# Designing a minibinder against a Rhodanobacteraceae DUF1566 protein

The target is a DUF1566 domain-containing protein from Rhodanobacteraceae.

Target sequence: MSLLQNLTFIKIGATGEALPIEATEWDAVHVPELGLMYSADNVGGKRLDEEDADAACSALTLGGFTDWAQPSHRFELEAILDLSKYGPAIDERFFRNVKNDWYRTKHAITGSSGYVWFVRFSDGSVNGNYRNGRCWCRAVRSVSPSGQ

Starting binder sequence: MITADEAFVILLKAVTEHAKKHGTKVELSLTITPRGEATHRIEFEDGRVLELRFPDSEAIPEESVRAAAEFIRELQ

This is the structural model for those sequences.
């Protein structure tokens, strides 16, 4: 069972167009209920520290968009988990190459700016650890009310 | 009762004091499971580990955390 039920996942093509569920190539996943779009794959192809993850997200063009960033809040990753699944706890029809490992966010632990939250996609646990630890990254962007 | 985040701050202060006093590296992390169980883990440079496990990340006994912090500050 996912943390949020009834989420809609829409595959997004290279020009920002909505694709059918059977599409075999897509850049991103739009989740209208959250007002967020996620990179379909990991950023940079390896574990990244915070600075490298920021640079890699800033350099992305996915779906024709260039405003990609690290998740600003751990909820942005927690929200797309499906806890009815394990290893990874996410719908792999939409999210490719998900690692059973920690994914970084920029969400600081309250009162401890040197430490941020990471989300483990194998089971949905969260971990507060040093912000420059190297971890996997998924990029996110906000989708405007007009769909852009 | 305090949250796991508040407990983390108390422990971090103690860990930082210990590390500075002894000139050593001490690592602190916090894990919260989907069921809300919290584990604070402290690993000292010499390999000693202290783990504080709590069943509810939103209701941690503050006195237990402060006792652990004092132990960390006094540990050789």
């Amino acid at each position: 069972m996912s943390l949020l039920q009834n989420l809609t996942f829409i595959k997004i093509g290279a020009t920002g167009e909505a694709l059918p569920i059977e599409a075999t190539e897509w850049d991103a996943v739009h989740v209208p209920e959250l007002g967020l779009m996620y990179s379909a794959d990991n950023v940079g192809g390896k574990r990244l520290d915070e600075e490298d993850a920021d640079a890699a997200c800033s350099a992305l063009t996915l779906g024709g968009f260039t405003d990609w960033a690290q998740p600003s809040h751990r909820f942005e990753l927690e929200a797309i988990l499906d806890l009815s699944k394990y290893g990874p706890a996410i719908d792999e029809r939409f999210f490719r190459n998900v690692k059973n490992d920690w994914y970084r966010t920029k969400h600081a632990i309250t009162g401890s700016s040197g430490y941020v939250w990471f989300v483990r996609f194998s089971d949905g646990s969260v971990n507060g650890n040093y912000r420059n630890g190297r971890c996997w990254c998924r990029a996110v962007r906000s989708v405007s009310p007009s769909g852009q | 009762m305090i949250t796991a985040d508040e407990a983390f701050v108390i422990l971090l202060k103690a860990v930082t004091e210990h590390a500075k006093k002894h000139g050593t590296k001490v690592e602190l992390s916090l894990t919260i499971t989907p069921r809300g169980e919290a584990t604070h883990r402290i690993e000292f440079e010499d390999g000693r580990v202290l783990e504080l496990r709590f069943p509810d990340s939103e209701a941690i006994p503050e006195e237990s955390v402060r006792a652990a912090a004092e132990f960390i500050r006094e540990l050789q």

All structures here, and every gain or loss in binding, come from computation and have not been checked by experiment.

## The binder's first helix and first strand

The first mutant combines D5->S, T31->S and T33->G. In the binder's first helix, D5 rests against target I109. In its first strand, T31 hydrogen-bonds to target N127 and T33 grazes target S125.

Predicted binding is weaker than for the starting design, and the mutant cannot be placed reliably on the target. Removing side-chain atoms may cost contact, and glycine tends to loosen a strand, but the three effects cannot be separated.

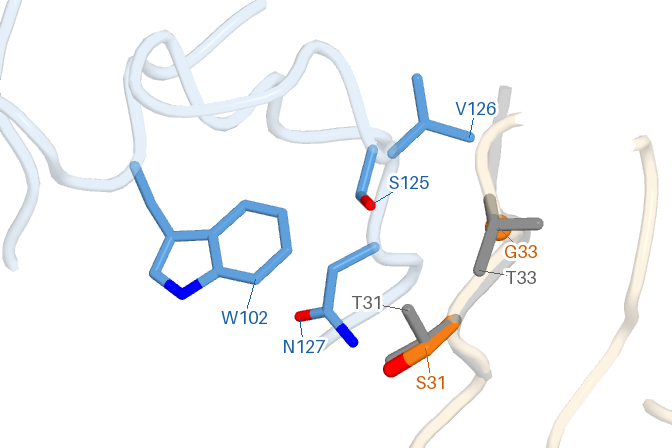
Binder changes T31->S and T33->G near target W102, S125 and N127, overlaid on the earlier pose, with old side chains gray, new ones orange and target residues blue. Only one of the repeated predictions is pictured each time, with dashes for its possible hydrogen bonds; some don't hold up in repeat predictions, and the text doesn't count them.

The next mutant carries only L30->P. The side chain of binder L30 lies against target W117, while its backbone hydrogen-bonds to target N127 and pairs with the backbone of G128.

The change is predicted to destabilize the complex, leaving no dependable binding mode. Proline has no amide hydrogen to donate and fits poorly in a β-strand, so it probably disrupts the pairing between the two proteins.

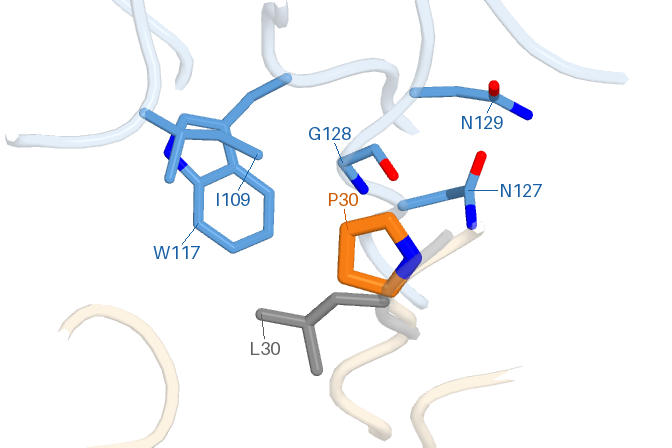
Binder L30->P near target W117, N127 and G128, overlaid on the earlier pose.

V9->L, L12->N and S29->V are tried together. On the binder helix, V9 touches target G111 and L12 touches target Y115. On the strand, S29 only brushes target N127, G128 and N129.

This mutant has weaker predicted binding and no well-defined position on the target. Leucine might crowd the target loop at G111, although any of the three changes could be responsible.

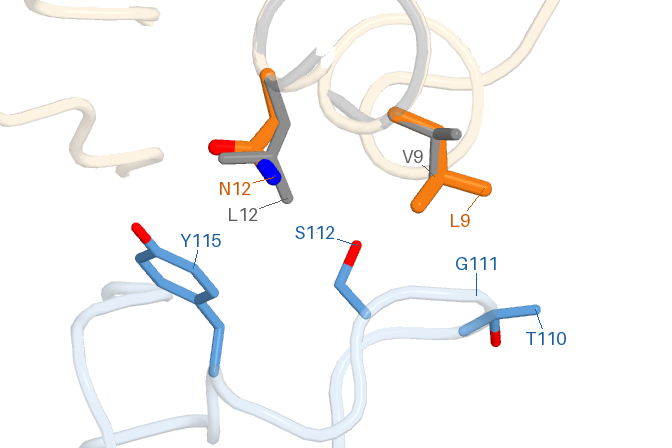
Binder L12->N and V9->L near target G111, S112 and Y115, overlaid on the earlier pose.

Another mutant joins L12->V, L30->M and T31->F. These replace the binder residues that lean on target Y115, lean on W117 and hydrogen-bond to N127, respectively.

The combination is predicted to destabilize the complex, and its docking is uncertain, so the starting sequence remains the best design so far. Phenylalanine lacks threonine's hydrogen-bonding hydroxyl, and valine has less reach than leucine. Either could contribute, as could the more flexible methionine.

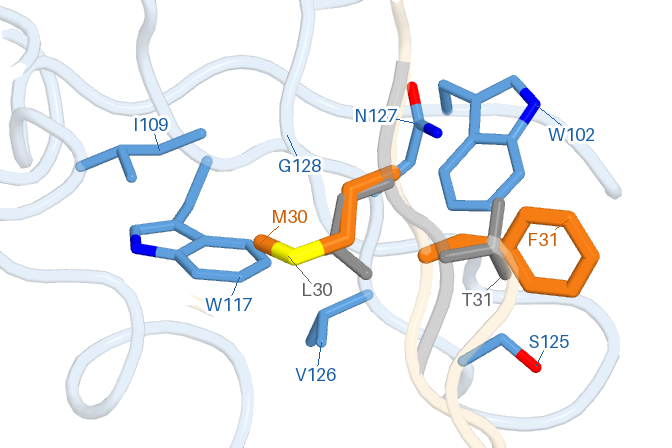
Binder L30->M and T31->F near target W102, W117 and N127, overlaid on the earlier pose.

## The surface around target I109 and W117

The changes D5->E, F8->A and L30->F come as a set. Beforehand, binder D5 touches target I109, F8 lies across target I109, S112 and Y115, and L30 meets target W117 while its backbone bonds to N127 and G128.

Predicted binding is much stronger, and this mutant becomes the best design so far. Binder E5 now contacts target I109, T110 and W117, hydrogen-bonding to both the backbone and the side chain of T110. F30 keeps the backbone bonds and spreads over target I109, W117 and G128. Binder A8 makes no lasting contact, while the backbone of binder L28 gains a hydrogen bond to target Y115.

Glutamate's extra methylene probably brings its carboxylate within reach of the loop, and the phenyl ring at position 30 plausibly fills the space between the target's isoleucine and tryptophan. This mutant alone cannot divide the credit.

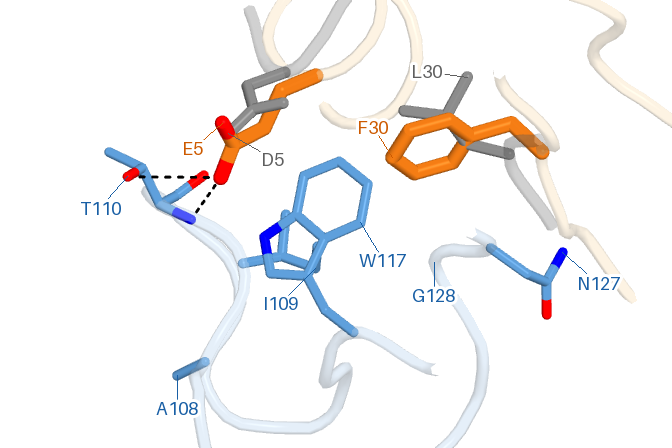
Binder L30->F and D5->E with target I109, T110, W117 and G128.

On this new background, F30->M exchanges the binder ring that covers target I109, W117 and G128 for an unbranched chain.

The change is predicted to destabilize the complex greatly, and no trustworthy arrangement emerges. Methionine is hydrophobic and can make the same backbone bonds, so the loss suggests that the site needs the breadth and rigidity of a ring as well as a nonpolar surface.

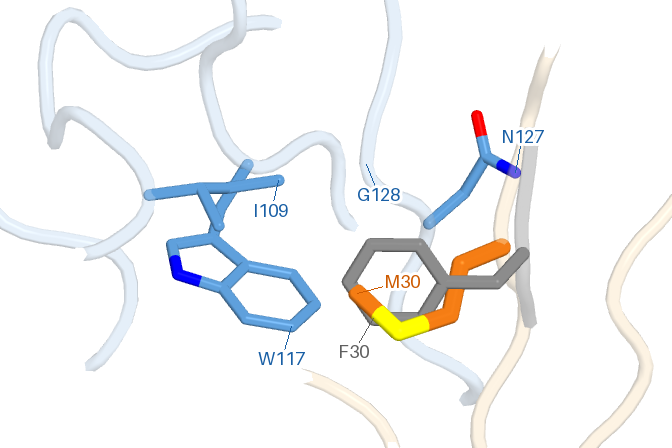
Binder F30->M beside target I109, W117 and G128.

E5->Q turns a carboxylate into an amide. Binder E5 lies along target I109, T110 and W117 and hydrogen-bonds to T110.

Predicted binding becomes much weaker, with the binder's placement left in doubt. Glutamine is almost the same size as glutamate, so reach alone is unlikely to explain the preference. A charged carboxylate is a stronger hydrogen-bond acceptor than a neutral amide, which may be what the T110 loop requires.

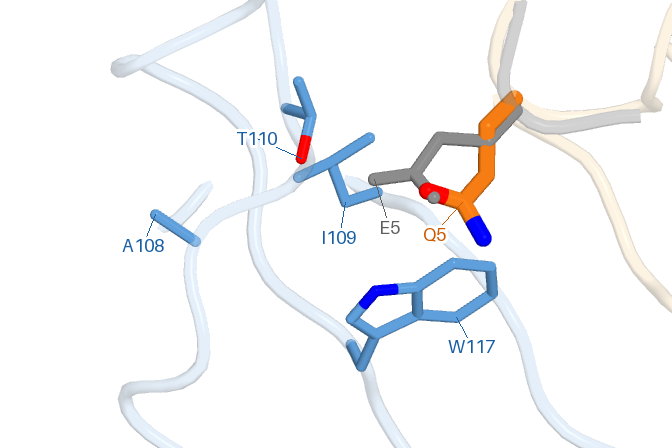
Binder E5->Q beside target I109, T110 and W117.

With E5->L, the same binder glutamate, bonded to target T110 and flanked by I109 and W117, gives way to a hydrocarbon side chain.

A large destabilization of the complex is predicted, again without a credible docking. Leucine might suit the nonpolar neighbors, but it cannot accept a hydrogen bond. Together with the glutamine result, this points to the acidic tip as the important feature.

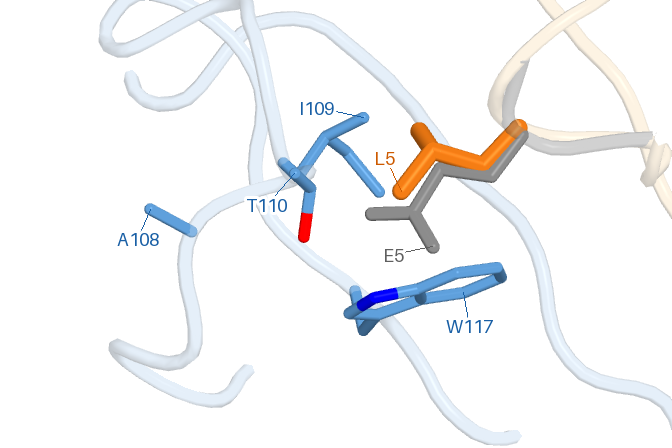
Binder E5->L near target I109, T110 and W117, overlaid on the earlier pose.

## The contacts at target Y115 and V126

The next mutant pairs L12->D with P55->A. Binder L12 sits against target Y115, whereas binder P55 is in a loop that makes no persistent contact with the target.

The pair is predicted to stabilize the complex, and both changes are carried forward in the best design so far. D12 stays against target Y115 and adds a hydrogen bond to it. Binder L28 also gains contact with Y115 and a backbone hydrogen bond to target Y130, while A55 remains out of contact.

A tyrosine offers a hydroxyl as well as a ring, which may explain why aspartate suits this spot. The earlier mutant containing the similar but neutral N12 carried other changes, so it is no clean comparison. An indirect contribution from A55 also remains possible.

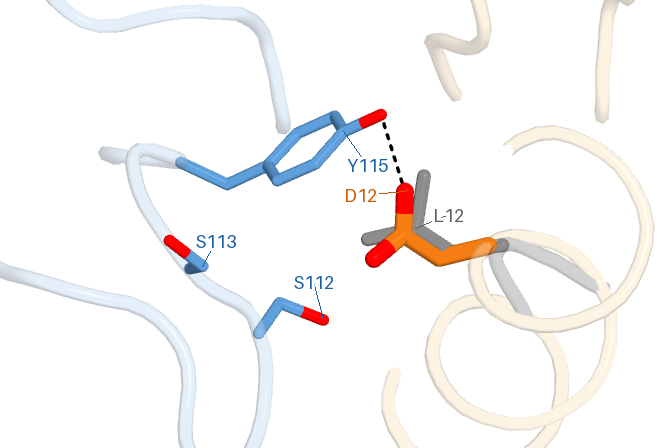
Binder L12->D with target S112, S113 and Y115.

E5->V and I32->V are introduced together. Binder E5 touches target I109 and W117 and bonds to the T110 backbone. Binder I32 rests on target W117 and V126 and pairs with V126 backbone to backbone.

Predicted binding is far weaker, and the complex has no reliable geometry. Losing the carboxylate could be enough, given the earlier changes at position 5. Whether the smaller valine is tolerated at position 32 is therefore unresolved.

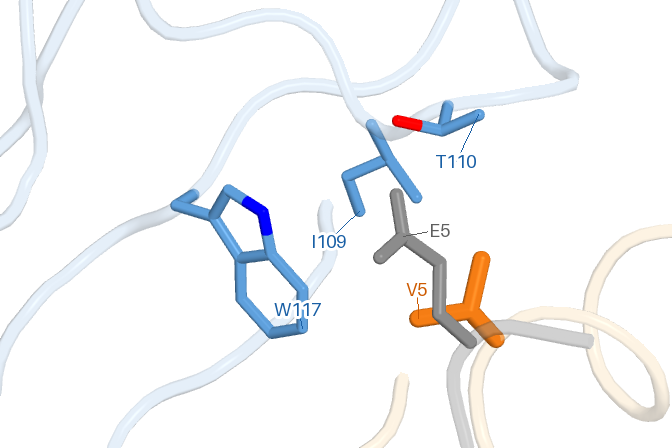
Binder E5->V beside target I109, T110 and W117.

I32->P alters that strand position alone, replacing the binder isoleucine that contacts target W117 and shares backbone hydrogen bonding with V126.

This is predicted to destabilize the complex severely, and the mutant finds no convincing site. As at position 30, proline removes a backbone donor and probably distorts the strand. It also gives up much of isoleucine's reach toward the tryptophan.

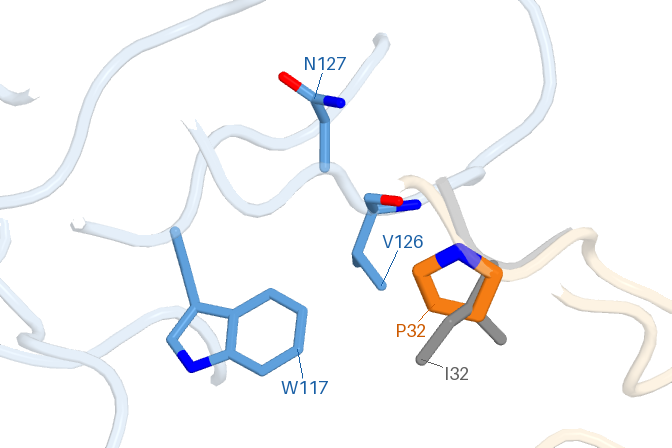
Binder I32->P near target W117, V126 and N127, overlaid on the earlier pose.

A8->F returns the starting residue to the binder helix, where A8 has no steady partner on the target.

Predicted binding is stronger, making this the best design so far. F8 again covers target I109, S112 and Y115. Binder D12 leaves Y115 and hydrogen-bonds to target S112 instead, and binder E27 loses a contact with target Y130.

The ring apparently buries enough surface to outweigh these losses. The result also suggests that the earlier triple mutant gained in spite of F8->A: a favorable set of changes can conceal a costly one.

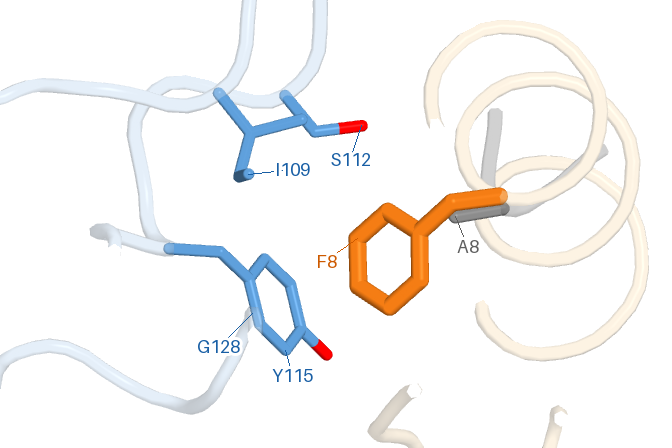
Binder A8->F with target I109, S112 and Y115.

## The rim and center of the interface

One mutant brings together E5->M, S29->P and P34->V. Binder E5 bonds to the target T110 backbone beside I109 and W117, S29 touches target N129, and P34, in the loop after the strand, lies against target G124 and S125.

The set is predicted to destabilize the complex greatly, and no definite binding mode remains. It both removes the carboxylate and puts proline into the pairing strand, so there are two likely causes. Little can be concluded about position 34.

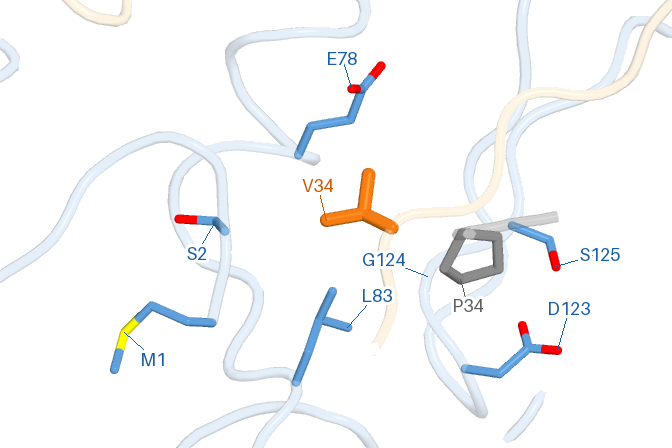
Binder P34->V near target D123, G124 and S125.

T33->V swaps a hydroxyl for a methyl group on a binder residue that only skims target S125.

Predicted binding is essentially unchanged, and the best design so far keeps T33. Valine makes the same marginal contact. Both residues are β-branched and comfortable in a strand, and the target seems indifferent to the hydroxyl.

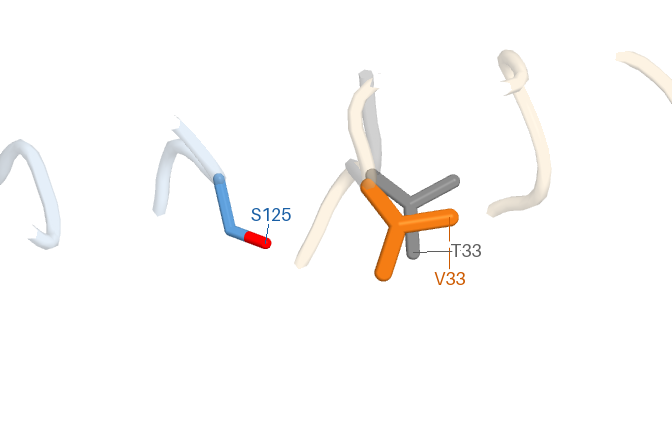
Binder T33->V beside target S125.

V9->T makes the opposite exchange on the helix, where binder V9 meets target G111.

The complex is predicted to be about as stable as before, so V9 stays. T9 retains the G111 contact and adds a hydrogen bond to the target T110 backbone. The new bond may merely repay the cost of taking a hydroxyl out of water.

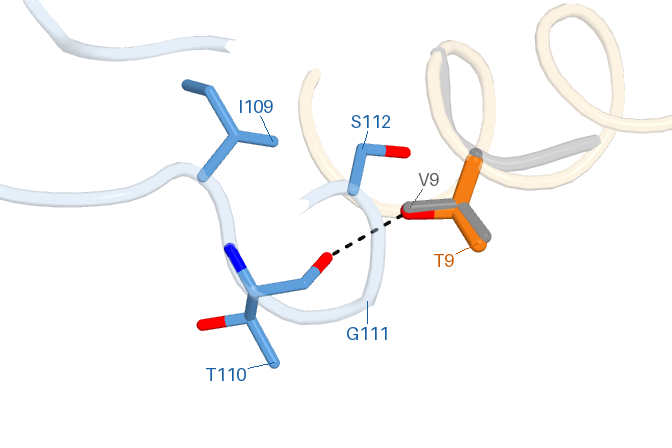
Binder V9->T with target T110, G111 and S112.

I32->Q places a polar side chain where binder I32 lies against target W117 and V126 and pairs with the V126 backbone.

Predicted binding is much weaker. Q32 keeps both the backbone pairing and the contact with V126, but no longer touches W117. Contacts from binder S29 to target N129 and from binder T31 to target W102 also disappear. Backbone pairing thus appears insufficient, and a nonpolar side chain against the tryptophan probably helps to seat the whole strand.

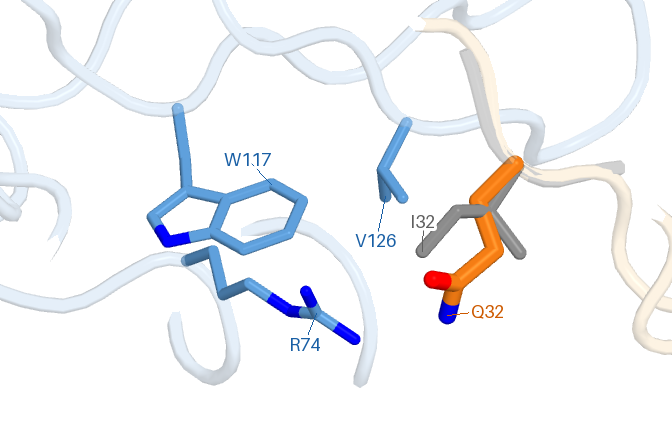
Binder I32->Q near target R74, W117 and V126.

E5->Q, F8->Y and D12->M all lie along one face of the binder helix. E5 bonds to the target T110 backbone, F8 covers target I109, S112 and Y115, and D12 bonds to target S112.

A large drop in binding is predicted, and the binder's position becomes uncertain. E5->Q had a similar effect by itself and could account for this one. Methionine also forfeits aspartate's hydrogen bond, while the effect of tyrosine cannot be judged.

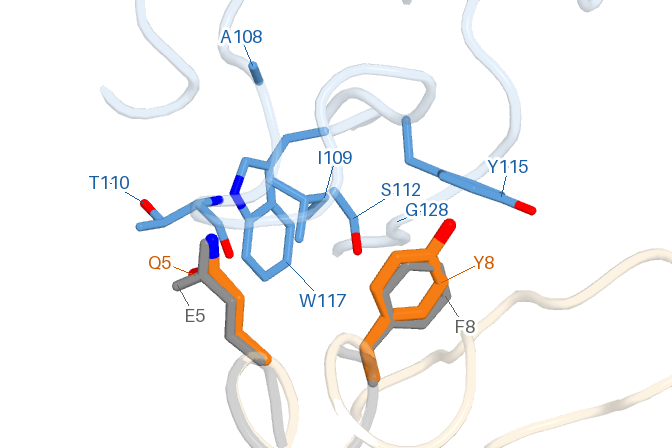
Binder E5->Q and F8->Y near target I109, T110, S112 and Y115, overlaid on the earlier pose.

F30->H puts a different aromatic ring at the binder position that contacts target I109, W117 and G128.

The change is predicted to destabilize the complex sharply, with no secure placement on the target. Histidine is flat but smaller and more polar than phenylalanine. Considering leucine and methionine too, the site seems to prefer a side chain that is both broad and nonpolar.

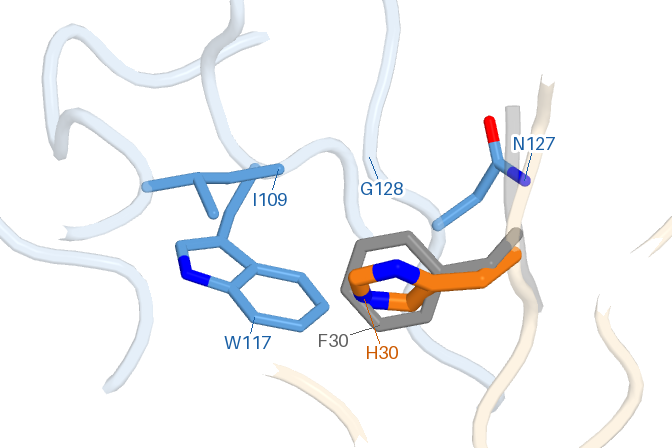
Binder F30->H beside target I109, W117 and G128.

## What the target asks of a binder

The best design overall is the one obtained with A8->F. It differs from the start by D5->E, L12->D, L30->F and P55->A. Its interface is modelled with confidence, and its predicted binding is much stronger than that of the starting design.

Final binder sequence: MITAEEAFVILDKAVTEHAKKHGTKVELSFTITPRGEATHRIEFEDGRVLELRFADSEAIPEESVRAAAEFIRELQ

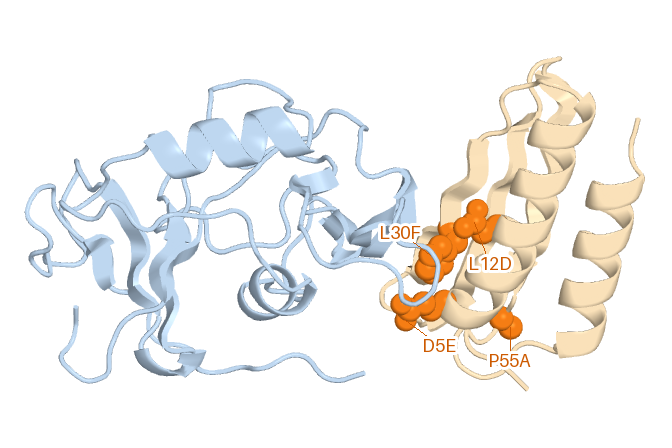
The final complex, with the target pale blue, the binder pale orange and side chains that differ from the start shown as orange spheres.

The predictions favor a binder strand that pairs with the target backbone at V126 and G128 and lays nonpolar side chains over W117. Phenylalanine is preferred at binder position 30, where it also reaches target I109, and isoleucine serves at 32. Binder T31 bonds to target N127 and touches W102, and S29 and P34 flank this stretch, although none of these three is tested alone.

On the binder helix, the predictions favor glutamate at position 5 to bond with the target T110 backbone, and phenylalanine at 8 to cover target I109, S112 and Y115. Aspartate at 12, near target S112 and Y115, also appears favorable, though it arrives together with A55. Positions 9 and 33 accept either valine or threonine.

The changes to avoid, by these predictions, are proline in the pairing strand, a neutral residue at position 5, methionine or histidine at 30, and a polar side chain such as glutamine at 32.